Target, a peptidase S24/S26A/S26B/S26C domain-containing protein from a Candidatus Pacearchaeota archaeon (possibly a single domain of it): MKDLLIKISRLILEMFGEVVVDEYKPTVDIPSPRDIVPNENIAYNKAKKTITIKGIRGDIWLTTVSDTNSMDPVMDYGHTCILTSDFNHEDLVIGSVVVYWNGERDIIHRITDIGDDDEGRFYILKGDNNSQPDNYIVRDWHIHWLLLGVIY

Starting design, a 64-residue minibinder: QKRLLVIIGDEVMELTEEEIDEALQSPDQSVEKDFAGNLYRVTITDEFEQGKNTLYLATAERIN

Predicted structure:
């Protein structure tokens, strides 16, 4: 219905000689992570071919992906993840990738929903390639690390 | 403090300081660890000093 109405509207405008430019529409609705590191904190030394990232709160942790992962294509076998353990919970948004404790293991997945219930704020996590969200209500104290970036 | 994390599938494996020390003392910088029903050889490939922490980069290979 909506797509048909857009086509009809475009045809009407073209009849009157108007140039119609389509608005950007992404094909997959996967939310983007928040920008955590300001651009002024990223420096490139051209002579040494080094990149310096500064001003990150807390410890930066580097870790590799050692097996097939449900966050493909963002991360997969052999990729290096940059994590931080010191972040404010207001830095967590829909689209953030986090490591959370599910009661048994630490899981690295994407926040797909944030809500509030009688117990407080909660998060819903999902692997990007999974068909269903994780079957857990995740709280602030379950979230251990925030993904800052992936090096391929 | 000594910290070492490896992502295996969707899960994060963290070694204890004792496991890290065992790897560091071995000739090939590795230690074997059971995780999620499998046996892995974790090999330390680099280390970084960050404040009072020493952080280790490692790879893991399933060996069973």
């Amino acid at each position: 219905m909506k797509d048909l109405l857009i086509k009809i509207s475009r045809l009407i405008l073209e009849m009157f000689g108007e140039v119609v430019v389509d608005e950007y529409k992404p094909t997959v609705d996967i939310p983007s992570p928040r920008d955590i590191v300001p651009n002024e904190n990223i420096a490139y030394n051209k002579a040494k071919k080094t990149i310096t990232i500064k001003g990150i709160r807390g410890d930066i942790w580097l870790t590799t992906v050692s097996d097939t992962n449900s966050m493909d294509p963002v991360m997969d076998y052999g990729h290096t993840c940059i994590l931080t353990s010191d972040f404010n919970h207001e830095d967590l948004v829909i689209g953030s990738v986090v490591v959370y404790w599910n009661g048994e293991r630490d899981i690295i997945h994407r926040i797909t929903d944030i809500g509030d219930d009688d117990e407080g704020r909660f998060y819903i996590l999902k692997g990007d390639n999974n068909s269903q969200p994780d079957n857990y209500i995740v709280r602030d104290w379950h979230i251990h690390w925030l993904l800052l970036g992936v090096i391929y | 403090q000594k910290r070492l994390l490896v992502i295996i599938g969707d899960e994060v494996m963290e070694l204890t300081e004792e496991e890290i020390d065992e790897a560091l003392q071995s000739p090939d910088q590795s230690v074997e660890k059971d995780f999620a029903g499998n046996l892995y050889r974790v090999t330390i490939t680099d280390e970084f000093e960050q404040g009072k922490n020493t952080l280790y980069l490692a790879t893991a290979e399933r060996i069973n």

The site centered on two strands of the target, Ile60 to Val65 and Asp106 to His109, and the loops beside them. The binder's first strand ran along the former, and its second strand paired with the latter. All structures and binding changes described here were predicted by computation, and none was observed in an experiment.

## Step 1: Q50D

Computed against the starting design, Q50D was flat for binding. The binder's Gln50, on strand 4, had rested on target Asp59 and Ile60 and hydrogen-bonded to the Ile60 backbone. Aspartate gave up these contacts and put a negative charge near Asp59. Since neither change registered, the position appeared tolerant. The starting design remained the current lead.

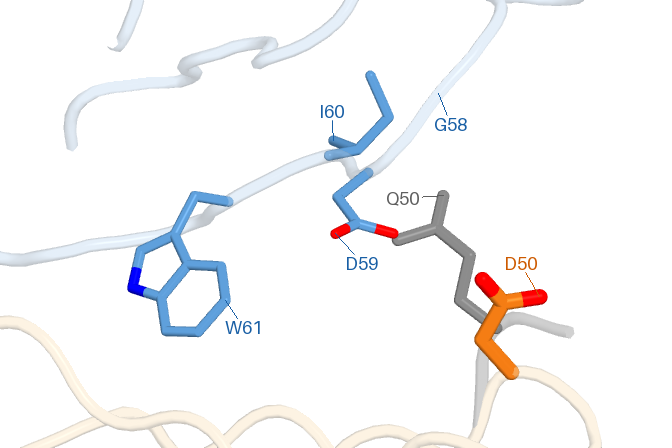
Q50D beside target Asp59, Ile60 and Trp61, with the old side chain gray, the new one orange and the target's residues blue. These views use one predicted model apiece and draw its polar contacts as dashes; the description keeps to bonds found in a majority of the models.

## Step 2: F35Q

F35Q was predicted to be a wash. Phe35, on the binder's third strand, had only grazed target Arg105. Glutamine lay against that arginine and hydrogen-bonded to target Glu104, while binder Glu11 lost contact with target Ile107. A polar side chain suited this charged patch but brought no net benefit, and it was not kept.

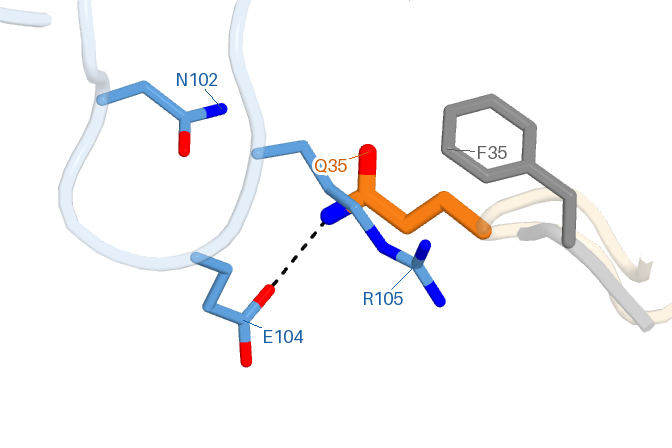
F35Q near target Asn102, Glu104 and Arg105, with the old binder laid onto the new pose.

## Step 3: L5V

Variant L5V showed essentially no change in predicted affinity. In the binder's first strand, Leu5 had touched both Trp61 and Trp145 of the target. The shorter valine kept Trp61 and the backbone hydrogen bond to target Thr63 but no longer reached Trp145, suggesting that this contact was dispensable. Leucine stayed.

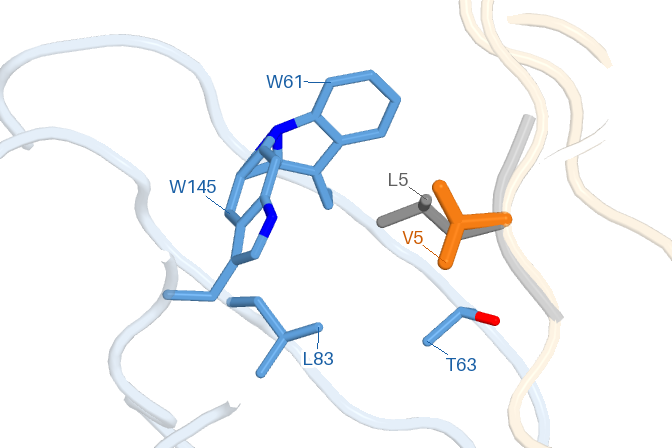
L5V among target Trp61, Thr63, Leu83 and Trp145.

## Step 4: E11R

Computed against the current lead, E11R was negative for binding. Glu11, on the binder's second strand, had formed a salt bridge with target Arg105 and leaned on Ile107. The variant could not be placed reliably on the target, probably because it removed the acidic partner of Arg105 and set another positive charge there. It was dropped.

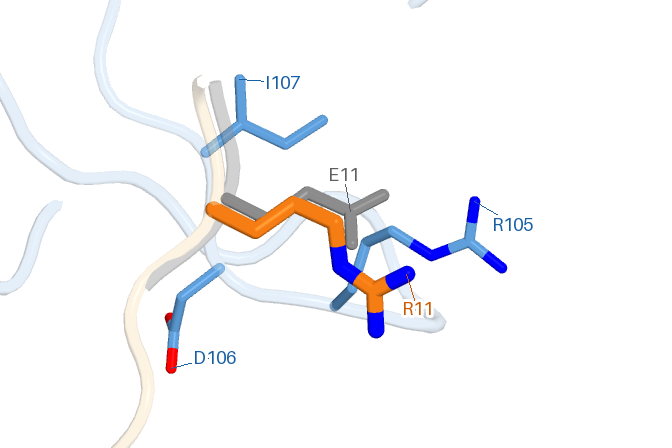
E11R beside target Arg105, Asp106 and Ile107.

## Step 5: A36I

A36I was expected to make little difference to binding. Ala36, in a binder loop, had scarcely reached target Arg105. Isoleucine was large enough to lie against it, but binder Ile7 lost a backbone hydrogen bond to target Thr63. The added nonpolar contact yielded no net gain, and the current lead stood.

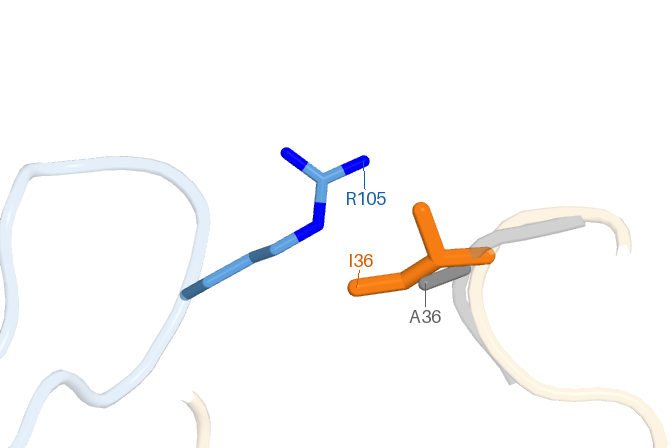
A36I next to target Arg105.

## Step 6: I7R

Variant I7R suffered a large loss in predicted affinity. Ile7, on the binder's first strand, had nestled among target Thr63, Val65, Cys81 and Ile108, while its backbone bonded to Thr63, Thr64 and Ser66. With arginine, no dependable binding mode emerged. The mostly nonpolar pocket presumably could not house a long, charged side chain, and the mutation was discarded.

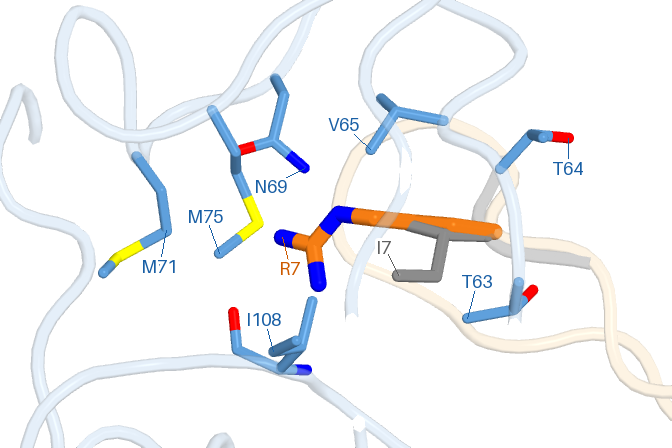
I7R, laid onto the earlier design's pose, near target Thr63, Val65, Met71 and Ile108.

## Step 7: I7T

I7T, computed against the current lead, came out positive for binding. Threonine gave up isoleucine's contacts with target Cys81 and Ile108 but still touched Val65, held backbone bonds to Thr63 and Ser66, and added a side-chain hydrogen bond to Thr63. Elsewhere, binder Val12 picked up Ile108, while binder Val6 and Ala58 lost backbone bonds.

Threonine branches like isoleucine but is smaller and carries a hydroxyl group. Taken with the arginine result, this suggested a pocket that accepted polarity when it was compact and had a partner. I7T became the current lead.

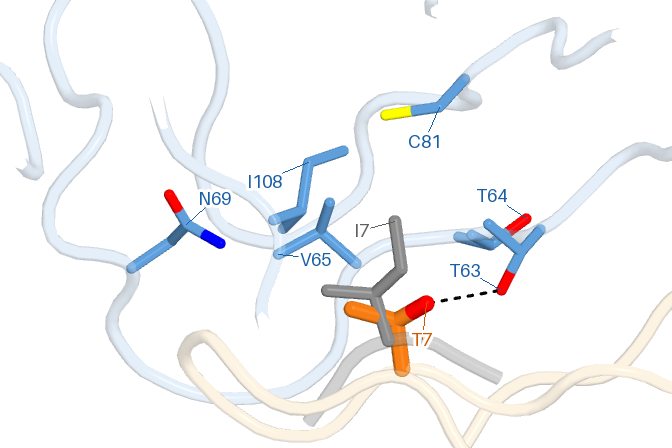
I7T among target Thr63, Val65, Cys81 and Ile108.

## Step 8: Y40K

Y40K was predicted to be a severe setback. Tyr40, on the binder's fourth strand, had only brushed target Asp67. Although lysine might have complemented that acid, the variant's placement became uncertain. So slight a contact did not explain the loss; the ring may instead have supported the binder's own fold. Tyrosine was retained.

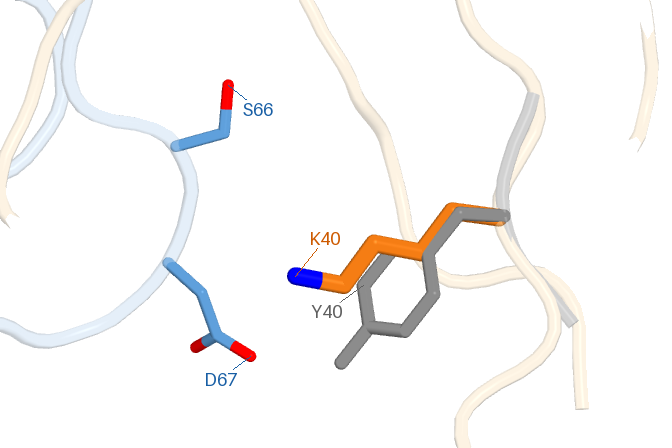
Y40K, laid onto the earlier design's pose, near target Ser66 and Asp67.

## Step 9: I8L

Variant I8L lost predicted affinity. At this position in the binder's first strand, both residues made only glancing contact with target Ser66 and Asp67. Binder Leu57 came away from target Thr63, but new contacts formed elsewhere, leaving no clear cause. Isoleucine, whose branching near the backbone favors strands, may have held the shape better, and it stayed.

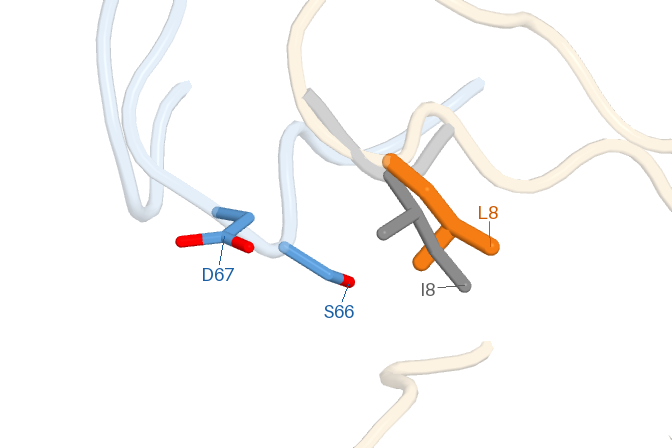
I8L beside target Ser66 and Asp67.

## Step 10: T59L

In the computed comparison with the current lead, T59L was positive for binding. Thr59, on the binder's fifth strand, had rested on target Thr64 alone. Leucine kept that contact and extended to Ser66, with no changes elsewhere. The longer nonpolar side chain probably covered these small residues more fully. The current lead now carried I7T+T59L.

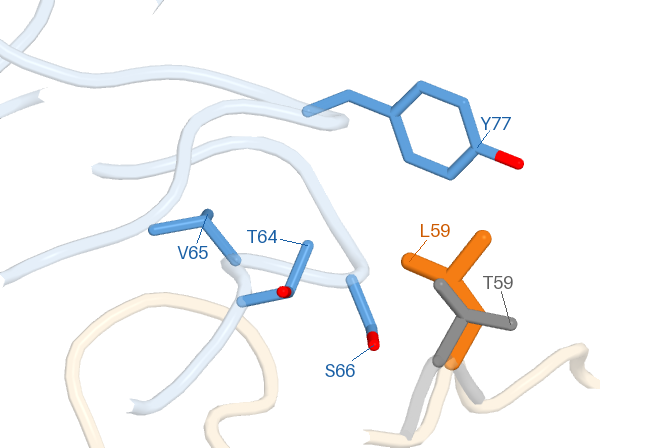
T59L near target Thr64, Val65, Ser66 and Tyr77.

## Step 11: V6I

V6I was a predicted setback. Val6, on the binder's first strand, had hardly met target Thr63, and isoleucine did no more. The contacts offered no explanation, though the extra carbon may have crowded the binder's own side chains. Valine was kept.

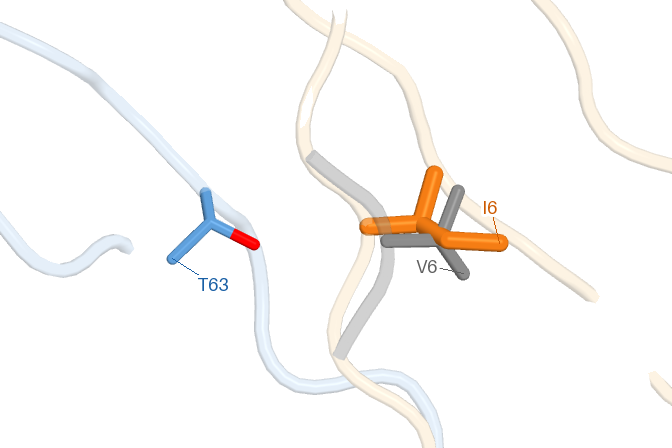
V6I next to target Thr63.

## Step 12: R3K

Variant R3K left predicted affinity about the same. Arg3, early in the binder's first strand, had lain against target Trp61. Lysine did likewise and added a salt bridge to target Asp59, while binder Gln50 lost contact with target Ile60. Either long, basic residue seemed to suit an aromatic ring with an acid nearby, so the current lead was unchanged.

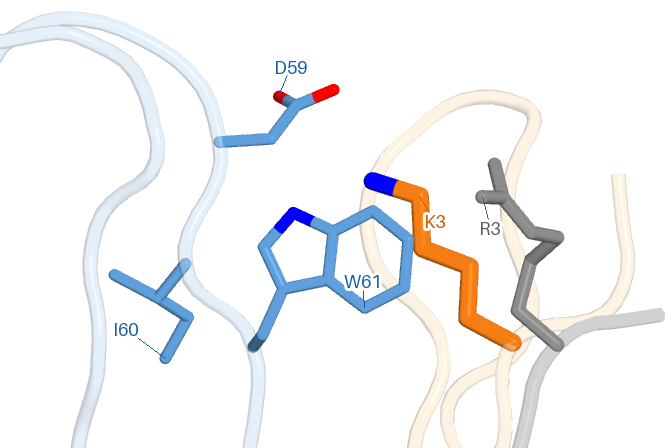
R3K beside target Asp59, Ile60 and Trp61.

## Step 13: E11F

Computed against the current lead, E11F was strongly negative for binding and was set aside. Phenylalanine could not reproduce the salt bridge from binder Glu11 to target Arg105, and no reliable complex was obtained. With both a basic and an aromatic replacement faring poorly, the negative charge appeared to matter more than the packing.

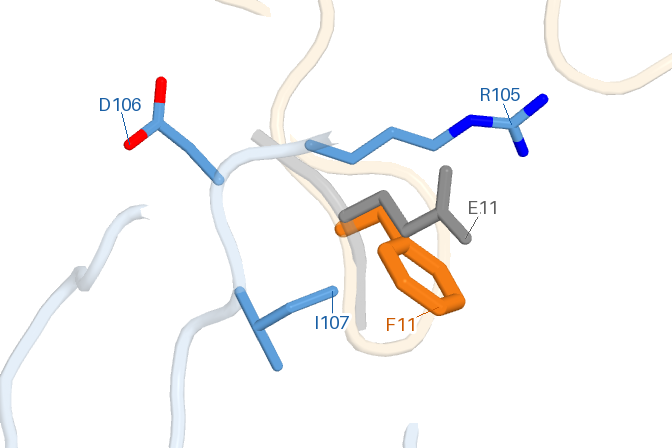
E11F, laid onto the earlier design's pose, near target Arg105, Asp106 and Ile107.

## Step 14: A36I

A36I, now added to I7T+T59L, was predicted to be a major setback. As before, isoleucine pressed on target Arg105 where alanine had barely reached. Binder Gln50 left target Asp59 and backbone bonds along the first strand rearranged, but these shifts did not account for so large a loss. A mutation neutral in the starting design was thus costly in this background, and alanine stayed.

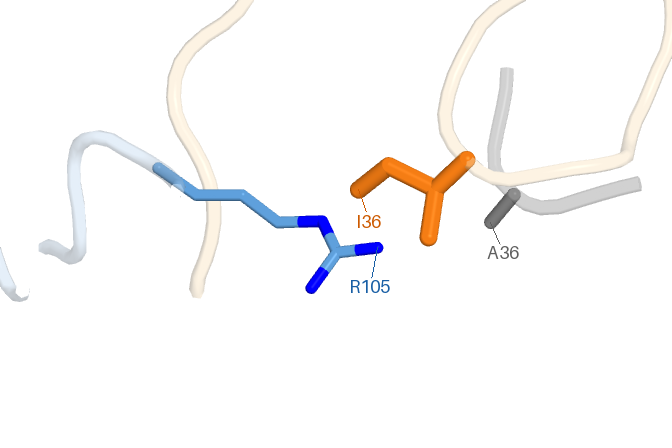
A36I beside target Arg105.

## Step 15: E14R

Variant E14R showed a large gain in predicted affinity. Glu14, on the binder's second strand, had only skimmed target Trp61, whereas arginine lay against it. Binder Arg3 also gained a salt bridge to target Asp59, binder Leu5 reached target Thr63, and the backbone bonds of Thr7 shifted slightly.

Arginine's flat, positive end can interact favorably with an electron-rich tryptophan ring, which offers little to glutamate. That was a plausible source of the gain, since similar neighboring shifts had accompanied R3K without benefit. The current lead became I7T+T59L+E14R.

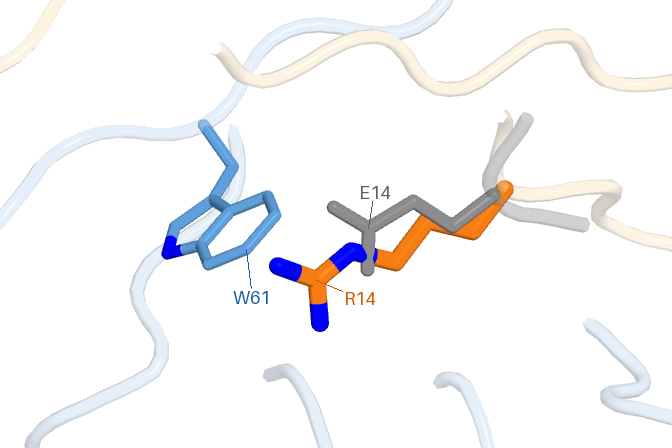
E14R next to target Trp61.

## Step 16: R3Y

R3Y was computed to be negative for binding relative to the current lead. Tyrosine preserved the binder's contact with target Trp61 but lost the salt bridge to Asp59, and binder Val12 drew away from target Asp106. Because lysine had been tolerated, positive charge seemed to be the useful property here. Arginine remained.

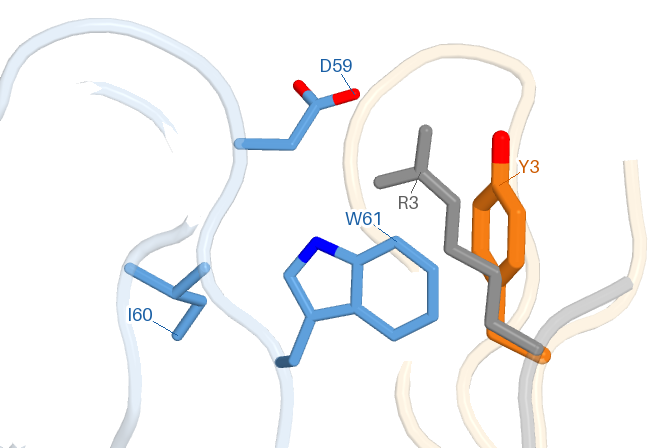
R3Y beside target Asp59, Ile60 and Trp61.

## Step 17: V6N

V6N was expected to set binding back sharply. Binder Val6 had been in only light contact with target Thr63, Thr64 and Ser66, yet the asparagine variant had no trustworthy placement. Asparagine is polar and poorly suited to strands, so it may have unsettled this one. Together with V6I, this pointed to a need for valine's size as well as its nonpolar character, and valine stayed.

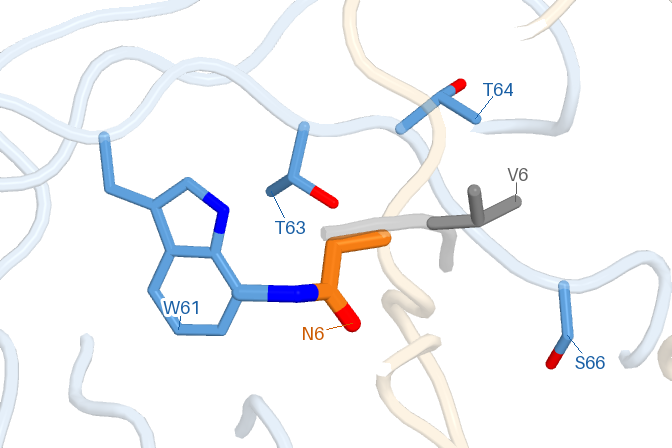
V6N near target Trp61, Thr63, Thr64 and Ser66.

## The final design

The best design combined I7T+T59L+E14R. It was predicted to bind far better than the starting design, with a confidently modelled interface.

Final sequence: QKRLLVTIGDEVMRLTEEEIDEALQSPDQSVEKDFAGNLYRVTITDEFEQGKNTLYLALAERIN

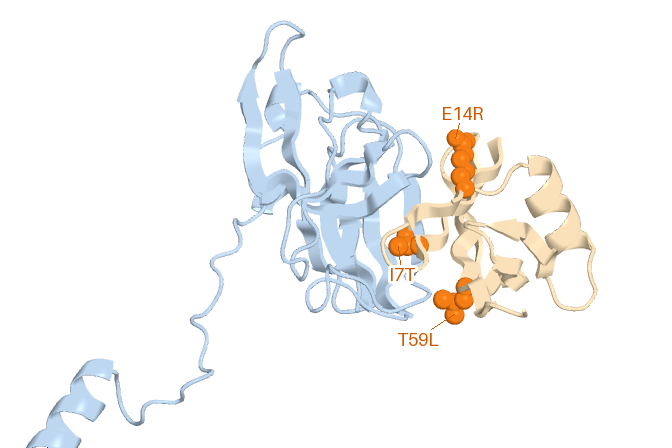
The whole final complex, with the target pale blue, the binder pale orange and the side chains that differ from the start as orange spheres.

The predictions favored a binder whose strands hydrogen-bonded along the target's backbone, with Thr7 pairing with target Thr64 and Ser66, and Asp10 and Val12 with target Ile108 and Asp106. Asp10 also bonded to target Ser70 and His109, but neither it nor Val12 was varied.

Among binder side chains, the preferences were a compact hydroxyl-bearing residue at position 7 beside target Thr63, an acid at 11 facing Arg105, and leucine at 59 over Thr64 and Ser66. Around target Trp61, the predictions favored arginine at 14 and a basic residue at 3 within reach of Asp59. Binder positions 5, 35 and 50 each tolerated the one substitution tried.

The changes predicted to be worth avoiding were a long charged residue at 7, loss of the charge at 11 or 3, and added bulk at 36 once I7T+T59L was present. Binder Val6, Ile8 and Tyr40 were also best left alone: they made little contact with the target, yet every replacement tried lowered predicted binding.